The target is molybdenum cofactor biosynthesis protein MoaE from Candidatus Bathyarchaeota archaeon.

Target sequence: MGVKRLHIKFSENLDELRSLIDKMKKKTDEIGTILIYVGVVRGRRGDERVLRLEFEADKKEMTRWMNEIVKDVKEKYRVIDIIVQHRSGSASVGENIMYVLVASKRRVEAFKALSEMIDRIKSESPMRRREMTECGLYRA
Starting binder sequence: NNEENVDVIEVEEVTIKAKSKEEVIADLKEFRKMVEKDEELSPEAREAHKKGVDEVIEEVEKLPKGKSFPLDTTFSSGLIIKIQMTPN

Every structure and every outcome described below was computed, not measured, so all statements about binding are predictions.

### Mutant 1: E40P/D72P

This mutant replaced two acidic residues of the binder with proline, in a loop and in strand 2. Compared with the starting design, the first current lead, it was predicted to bind far more weakly, and the lead was kept. Glu40 had formed a salt bridge with target Arg5, and Asp72 one with target Arg64. The mutant could not be placed reliably on the target, so its new contacts are unknown. Proline carries no charge, so the loss of both salt bridges probably contributed, though the two substitutions were not separated.

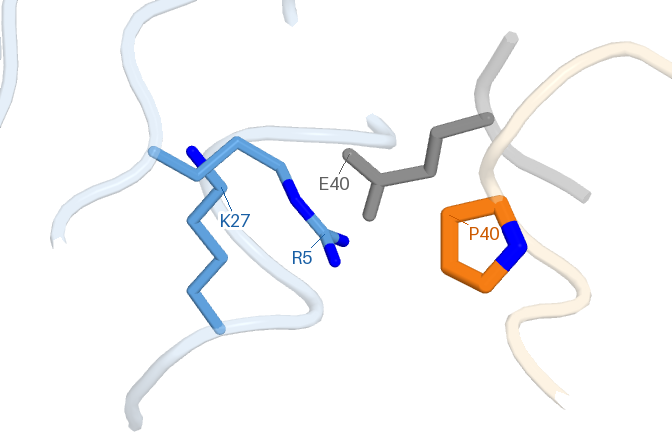
Close-up of E40P, with the old side chain in gray, the new one in orange and target residues Arg5 and Lys27 in blue. Here and below, any dashes link polar atoms that lie close in one sampled model; the text goes by what most predictions agree on, which may be fewer bonds.

### Mutant 2: E12K/I80E

Here a charge was reversed in strand 1 and another introduced in strand 3. A large loss of affinity was predicted, and the current lead stayed in place. Binder Glu12 had packed on target Arg5 and formed a salt bridge with it, while binder Ile80 had packed on target Thr63 and Asn67. No dependable model of the mutant complex was obtained. Lys12 would bring like charge towards Arg5, which may have contributed; the share due to I80E is unknown.

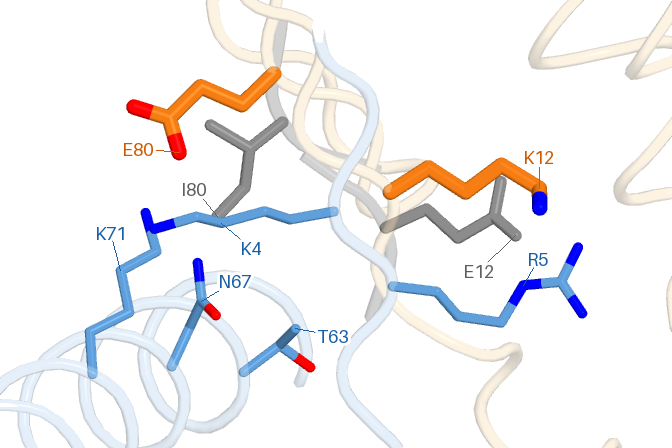
Close-up of I80E and E12K beside target residues Arg5, Thr63 and Asn67.

### Mutant 3: E4R/V14T

The substitutions fell in the N-terminal loop and in strand 1 of the binder. Together they were predicted to be severely damaging, and the current lead was unchanged. Glu4 had held target Lys59 through a backbone hydrogen bond, and Val14 had packed on target Met1 and Val3. The predicted position of the mutant was too uncertain to show what replaced these contacts. Threonine is more polar than valine and so probably less suited to the apolar Met1 and Val3, but E4R may have mattered as much.

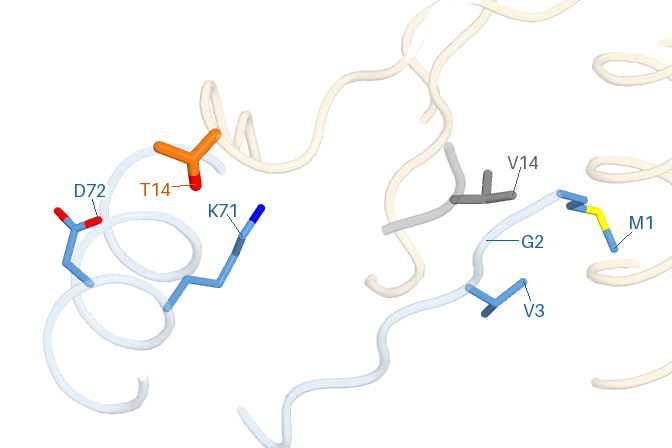
Close-up of V14T, laid onto the earlier design's pose, near target residues Met1 and Val3.

### Mutant 4: D27E/K82G

One substitution lengthened an acidic side chain in helix 1, and the other removed the side chain of Lys82 in strand 3. Predicted affinity decreased greatly, so the lead was retained. Binder Asp27 had packed on target Met1. Binder Lys82 had sat close to target Arg64 and Lys71, which carry the same charge. Removing it might have been expected to help, yet the mutant had no trustworthy placement on MoaE. The contacts do not explain this result.

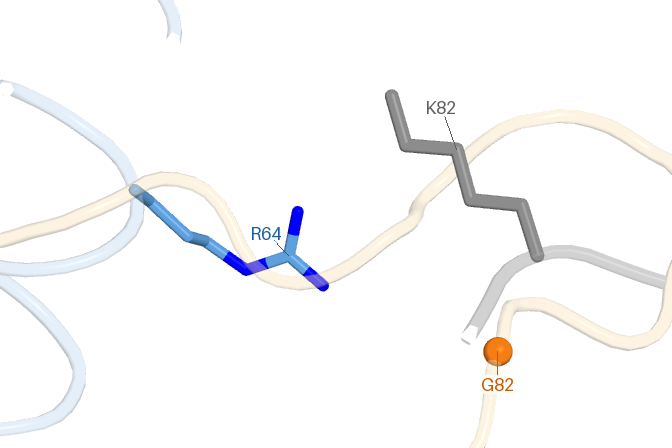
Close-up of K82G, laid onto the earlier design's pose, near target residue Arg64.

### Mutant 5: N5D/S76P

Two loop residues of the binder were exchanged. The mutant was predicted to weaken binding, by a clear margin, and was not carried forward. Residue 5 made only marginal contact with target Lys59, both as asparagine and as aspartate. At position 76, serine had packed on target Lys59, whereas proline packed on the neighboring Lys60. This shift is the main visible change, but it does not establish why the mutant lost.

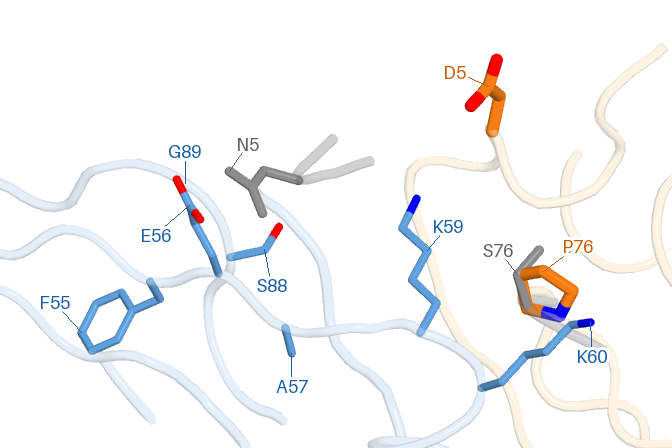
Close-up of S76P and N5D around target residues Lys59 and Lys60.

### Mutant 6: D72L/F75G

Both substitutions were in strand 2 of the binder. They were predicted to diminish binding strongly, and the current lead remained. Asp72 had formed its salt bridge with target Arg64, while Phe75 had only grazed target Lys60 and Thr63. The mutant's own contacts could not be read with confidence. Leucine cannot pair with a positive charge, which offers a likely partial reason, but the effect of F75G was not isolated.

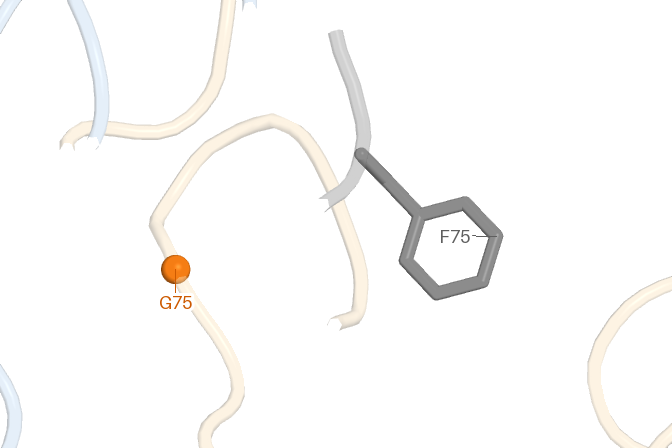
Close-up of F75G, laid onto the earlier design's pose, with no target residue close enough to be drawn.

### Mutant 7: E30D/F31I

Neighboring residues in helix 1 of the binder were substituted, one shortened and the other stripped of its aromatic ring. The outcome was a large predicted loss, and the lead stood. Glu30 had packed on target Met1, and Phe31 on target Met1 and Val3. No reliable arrangement of the mutant on the target emerged. Aspartate and isoleucine are both smaller than the residues they replaced, so reduced packing on this apolar patch is a plausible cause.

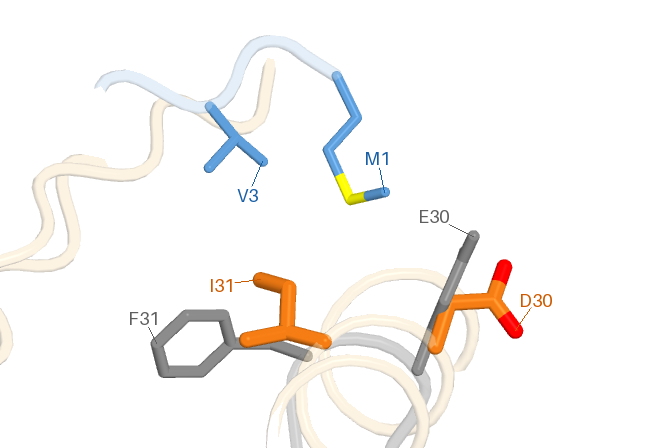
Close-up of F31I and E30D beside target residues Met1 and Val3.

### Mutant 8: V8I/T74V

This mutant enlarged an apolar side chain in a loop and replaced threonine with valine in strand 2. It was predicted to strengthen binding, a plain gain, and became the current lead. Val8 had packed on target Lys9; Ile8 packed on target Phe10 and Lys59, and its backbone paired with that of Phe10. Val74 kept the packing of Thr74 on target Lys60, Thr63 and Arg64 but lost its hydrogen bond to Arg64. The salt bridge from binder Glu40 to target Arg5 also disappeared. Greater apolar contact at position 8 may have outweighed these losses, although the pair was not tested separately.

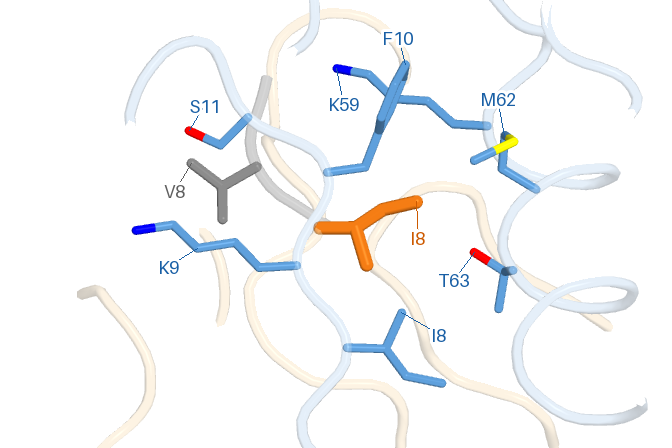
Close-up of V8I among target residues Phe10 and Lys59.

### Mutant 9: D7E/E12I

An acidic loop residue was lengthened, and an acidic strand residue became apolar. Compared with the new lead, predicted affinity fell sharply, and the mutant was set aside. Asp7 had packed on target Ser11 and hydrogen-bonded to it; Glu7 made only slight contact there. Ile12 had likewise only light contact with target Arg5, where Glu12 had packed and formed a salt bridge. Nearby, binder Val11 paired with target Ile8 and no longer packed on Asn67, and binder Glu13 lost its hydrogen bond to Asn67. The strand contacts had evidently rearranged, but this mutant cannot show which substitution was responsible.

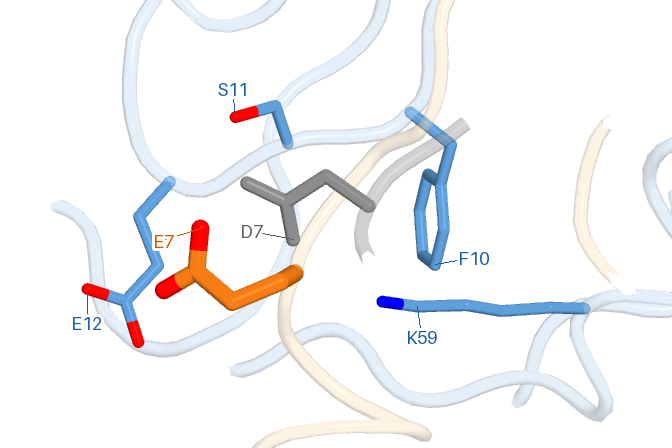
Close-up of D7E near target residues Phe10, Ser11 and Lys59.

### Mutant 10: D7E

The loop substitution was now made alone. It was predicted to be highly damaging in its own right, leaving the lead as it was. Glu7 lost both the hydrogen bond and the packing that Asp7 had made with target Ser11, and packed on target Lys59 instead. A regained salt bridge between binder Glu40 and target Arg5 did not compensate. As the charge was unchanged, the longer side chain was probably what suited this site poorly.

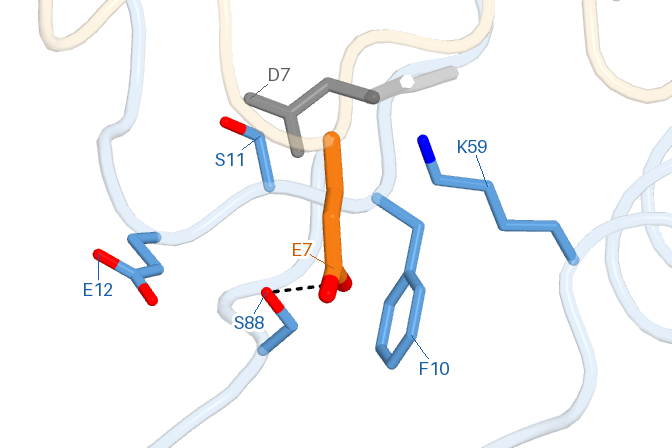
Close-up of D7E alone, near target residues Ser11 and Lys59.

### Mutant 11: S76A

A single loop serine of the binder was reduced to alanine. The model predicted a large loss of affinity, and the lead was not replaced. Ser76 had packed on target Lys59. The mutant complex was not modelled confidently, so the fate of that contact is unknown. Alanine lacks the serine hydroxyl, which may matter here, but one packing contact hardly accounts for so large an effect.

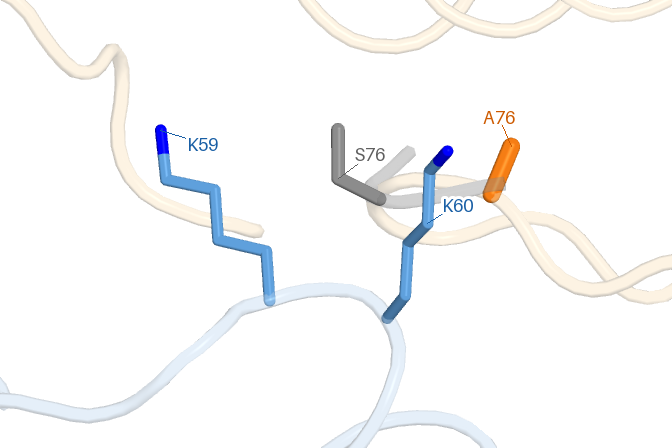
Close-up of S76A beside target residues Lys59 and Lys60.

### Mutant 12: E10S/D27Q/E59K

Three charged residues were exchanged, in strand 1, helix 1 and helix 2 of the binder. The combination was predicted to be advantageous, a plain improvement, and it became the current lead. Ser10 kept the packing on target Arg5 and the backbone pairing with target Ile8 that Glu10 had made. Gln27 still packed on target Met1, as Asp27 had, and its side chain added a hydrogen bond to the Met1 backbone. Residue 59 had no steady target contact before or after. Binder Glu40 regained its salt bridge with target Arg5, while binder Ile16 lost its packing on Met1. The new Gln27 hydrogen bond may have helped, but no single substitution can be credited.

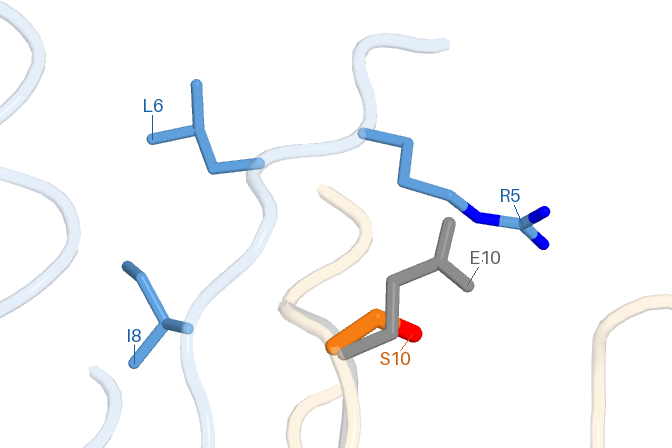
Close-up of E10S near target residues Arg5 and Ile8.

### Mutant 13: D7E/L41I/V74G

Two loop positions and one in strand 2 were altered together. Predicted binding was greatly weakened, and the lead held. Asp7 had bonded to and packed on target Ser11, Leu41 had made slight contact with target Arg5, and Val74 had packed on target Lys60, Thr63 and Arg64. The mutant gave no interpretable interface. D7E had already been harmful alone, so this result says little about the others, although glycine has no side chain with which to replace the packing of Val74.

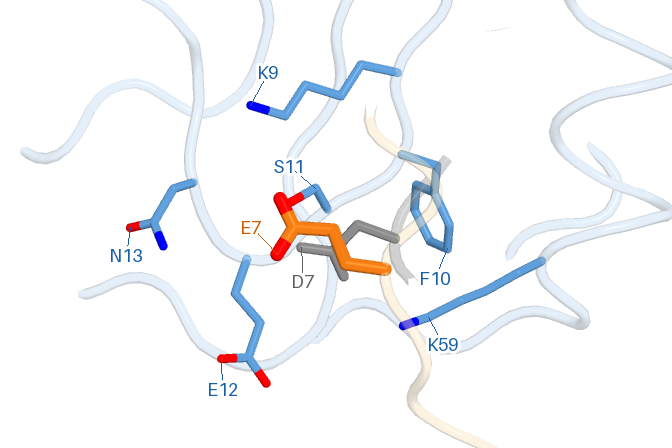
Close-up of D7E in the triple mutant, near target residues Phe10, Ser11 and Lys59.

### Mutant 14: I8L/E12V/I80M

All three substitutions introduced apolar side chains. The mutant was nevertheless predicted to bind much less well, and the lead was kept. Leu8 retained the backbone pairing and packing with target Phe10 but lost the packing of Ile8 on target Lys59. Val12 packed on target Arg5 without the salt bridge of Glu12. Met80 kept the contacts of Ile80 with target Thr63 and Asn67 and added Arg64, while the salt bridge from binder Asp72 to Arg64 was lost. Fewer charge pairs may have contributed, but the cause remains unresolved.

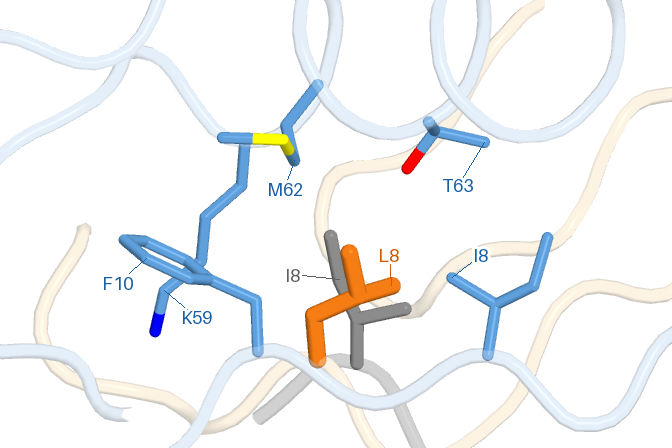
Close-up of I8L beside target residues Phe10 and Lys59.

### Mutant 15: E12I

Glu12, in strand 1 of the binder, was replaced by isoleucine alone. This gave a clear predicted gain, and the mutant became the current lead. Ile12 still packed on target Arg5 but gave up the salt bridge of Glu12. Binder Lys82 also came close to the like-charged target Arg64. Neither change obviously favors binding; apolar contact with the carbon chain of Arg5 may have been worth more than the lost charge pair.

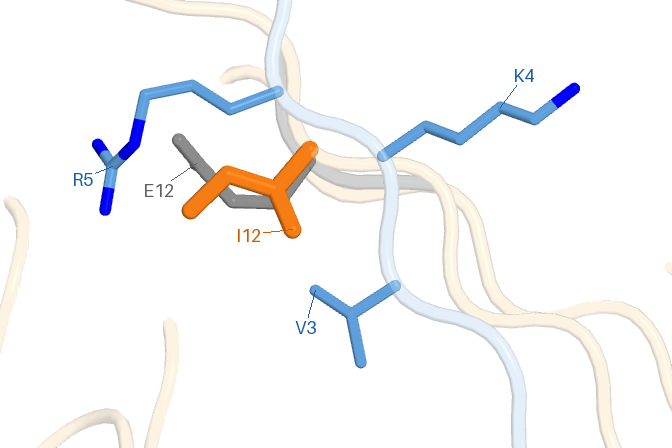
Close-up of E12I near target residues Val3, Lys4 and Arg5.

### Mutant 16: V14Q

A polar side chain was placed at position 14 in strand 1 of the binder. The substitution was predicted to be damaging, to a plain rather than large degree, and the lead was unchanged. Both Val14 and Gln14 packed on target Met1. Elsewhere, binder Gln27 lost its hydrogen bond to the Met1 backbone, Phe31 its packing on Met1, and Asp72 its salt bridge with target Arg64; Phe75 gained a backbone hydrogen bond to target Thr63. Glutamine's polarity probably suited the surroundings of Met1 less well than valine did.

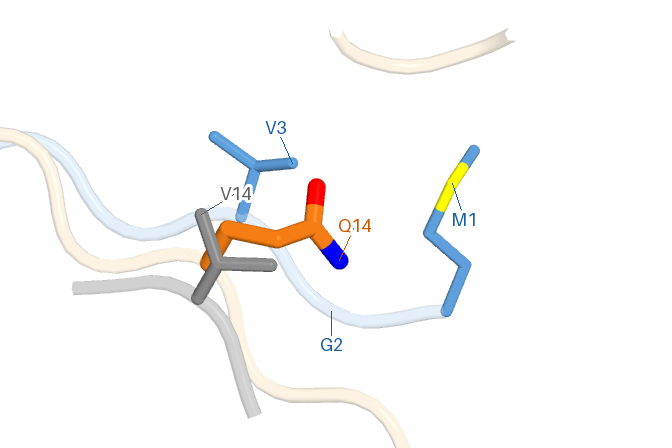
Close-up of V14Q beside target residues Met1 and Val3.

### Mutant 17: V11I/V14F/K82R

Two apolar residues in strand 1 were enlarged, and lysine became arginine in strand 3. Predicted affinity decreased plainly, and the mutant was not adopted. Ile11 preserved the contacts of Val11 with target Leu6, Ile8, Thr63 and Asn67. Phe14 packed on target Val3 as well as Met1, and binder Met34 also reached Met1. Against this, binder Gln27 lost all its contact with Met1, and Asp72 its salt bridge with target Arg64. Arg82 only skimmed target Asn67. The bulk of Phe14 may have displaced Gln27, but the substitutions were not separated.

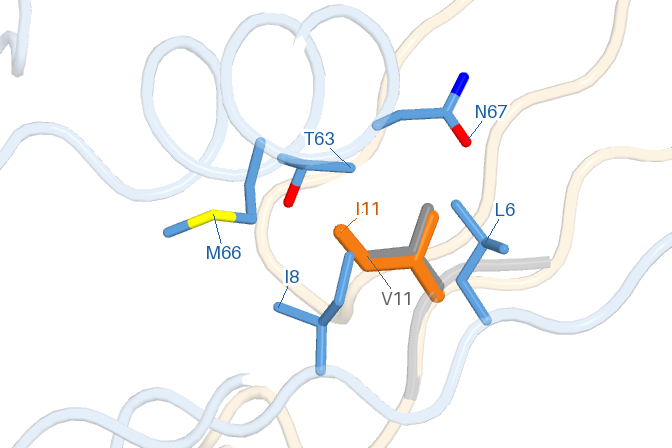
Close-up of V11I among target residues Leu6, Ile8, Thr63 and Asn67.

### The best design and what the target favors

The best design was the E12I mutant, which combined V8I, E10S, E12I, D27Q, E59K and T74V. It was predicted to bind far better than the starting design.

Final binder sequence: NNEENVDIISVIEVTIKAKSKEEVIAQLKEFRKMVEKDEELSPEAREAHKKGVDEVIEKVEKLPKGKSFPLDTVFSSGLIIKIQMTPN

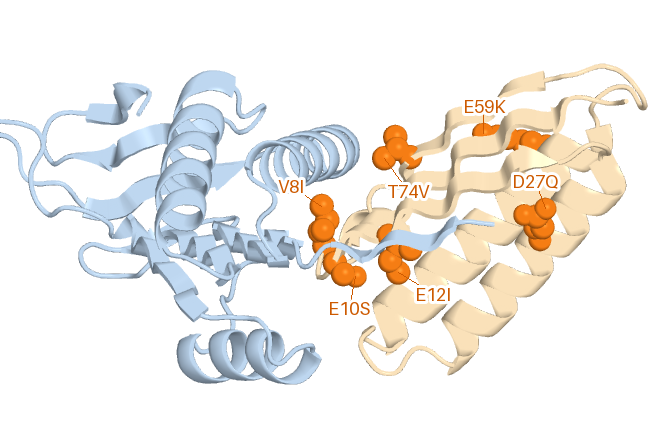
The whole final complex, with the target in pale blue, the binder in pale orange and the side chains that differ from the start as orange spheres.

The predictions favor a binder whose first strand pairs with the target strand running from Gly2 to Ile8, with the preceding loop continuing the pairing to Phe10. Within that loop, position 7 calls for aspartate, which reaches target Ser11; glutamate failed even alone. Position 8 appears to suit isoleucine, facing Phe10 and Lys59, though it was tested only in combinations. At position 12, isoleucine against Arg5 was favorable on its own in the later lead, whereas lysine and valine appeared only in losing combinations.

Around target Met1 and Val3, the predictions favor a compact apolar residue at position 14: glutamine was harmful alone, and threonine and phenylalanine lost in company. Phe31 and Gln27 complete this patch in the best model, with less certain individual contributions.

Near target Lys60, Thr63, Arg64 and Asn67, valine at 74 and isoleucine at 80 supply apolar packing, while Asp72 offers a charge partner for Arg64. Replacements of Asp72 lost each time, always alongside another substitution. Serine at 76 is best left alone, since alanine was harmful by itself. Acidic residues at 38 and 40 suit Arg5. Lys82 sits among like charges, yet neither glycine nor arginine helped in the combinations tried, so its replacement remains an open question.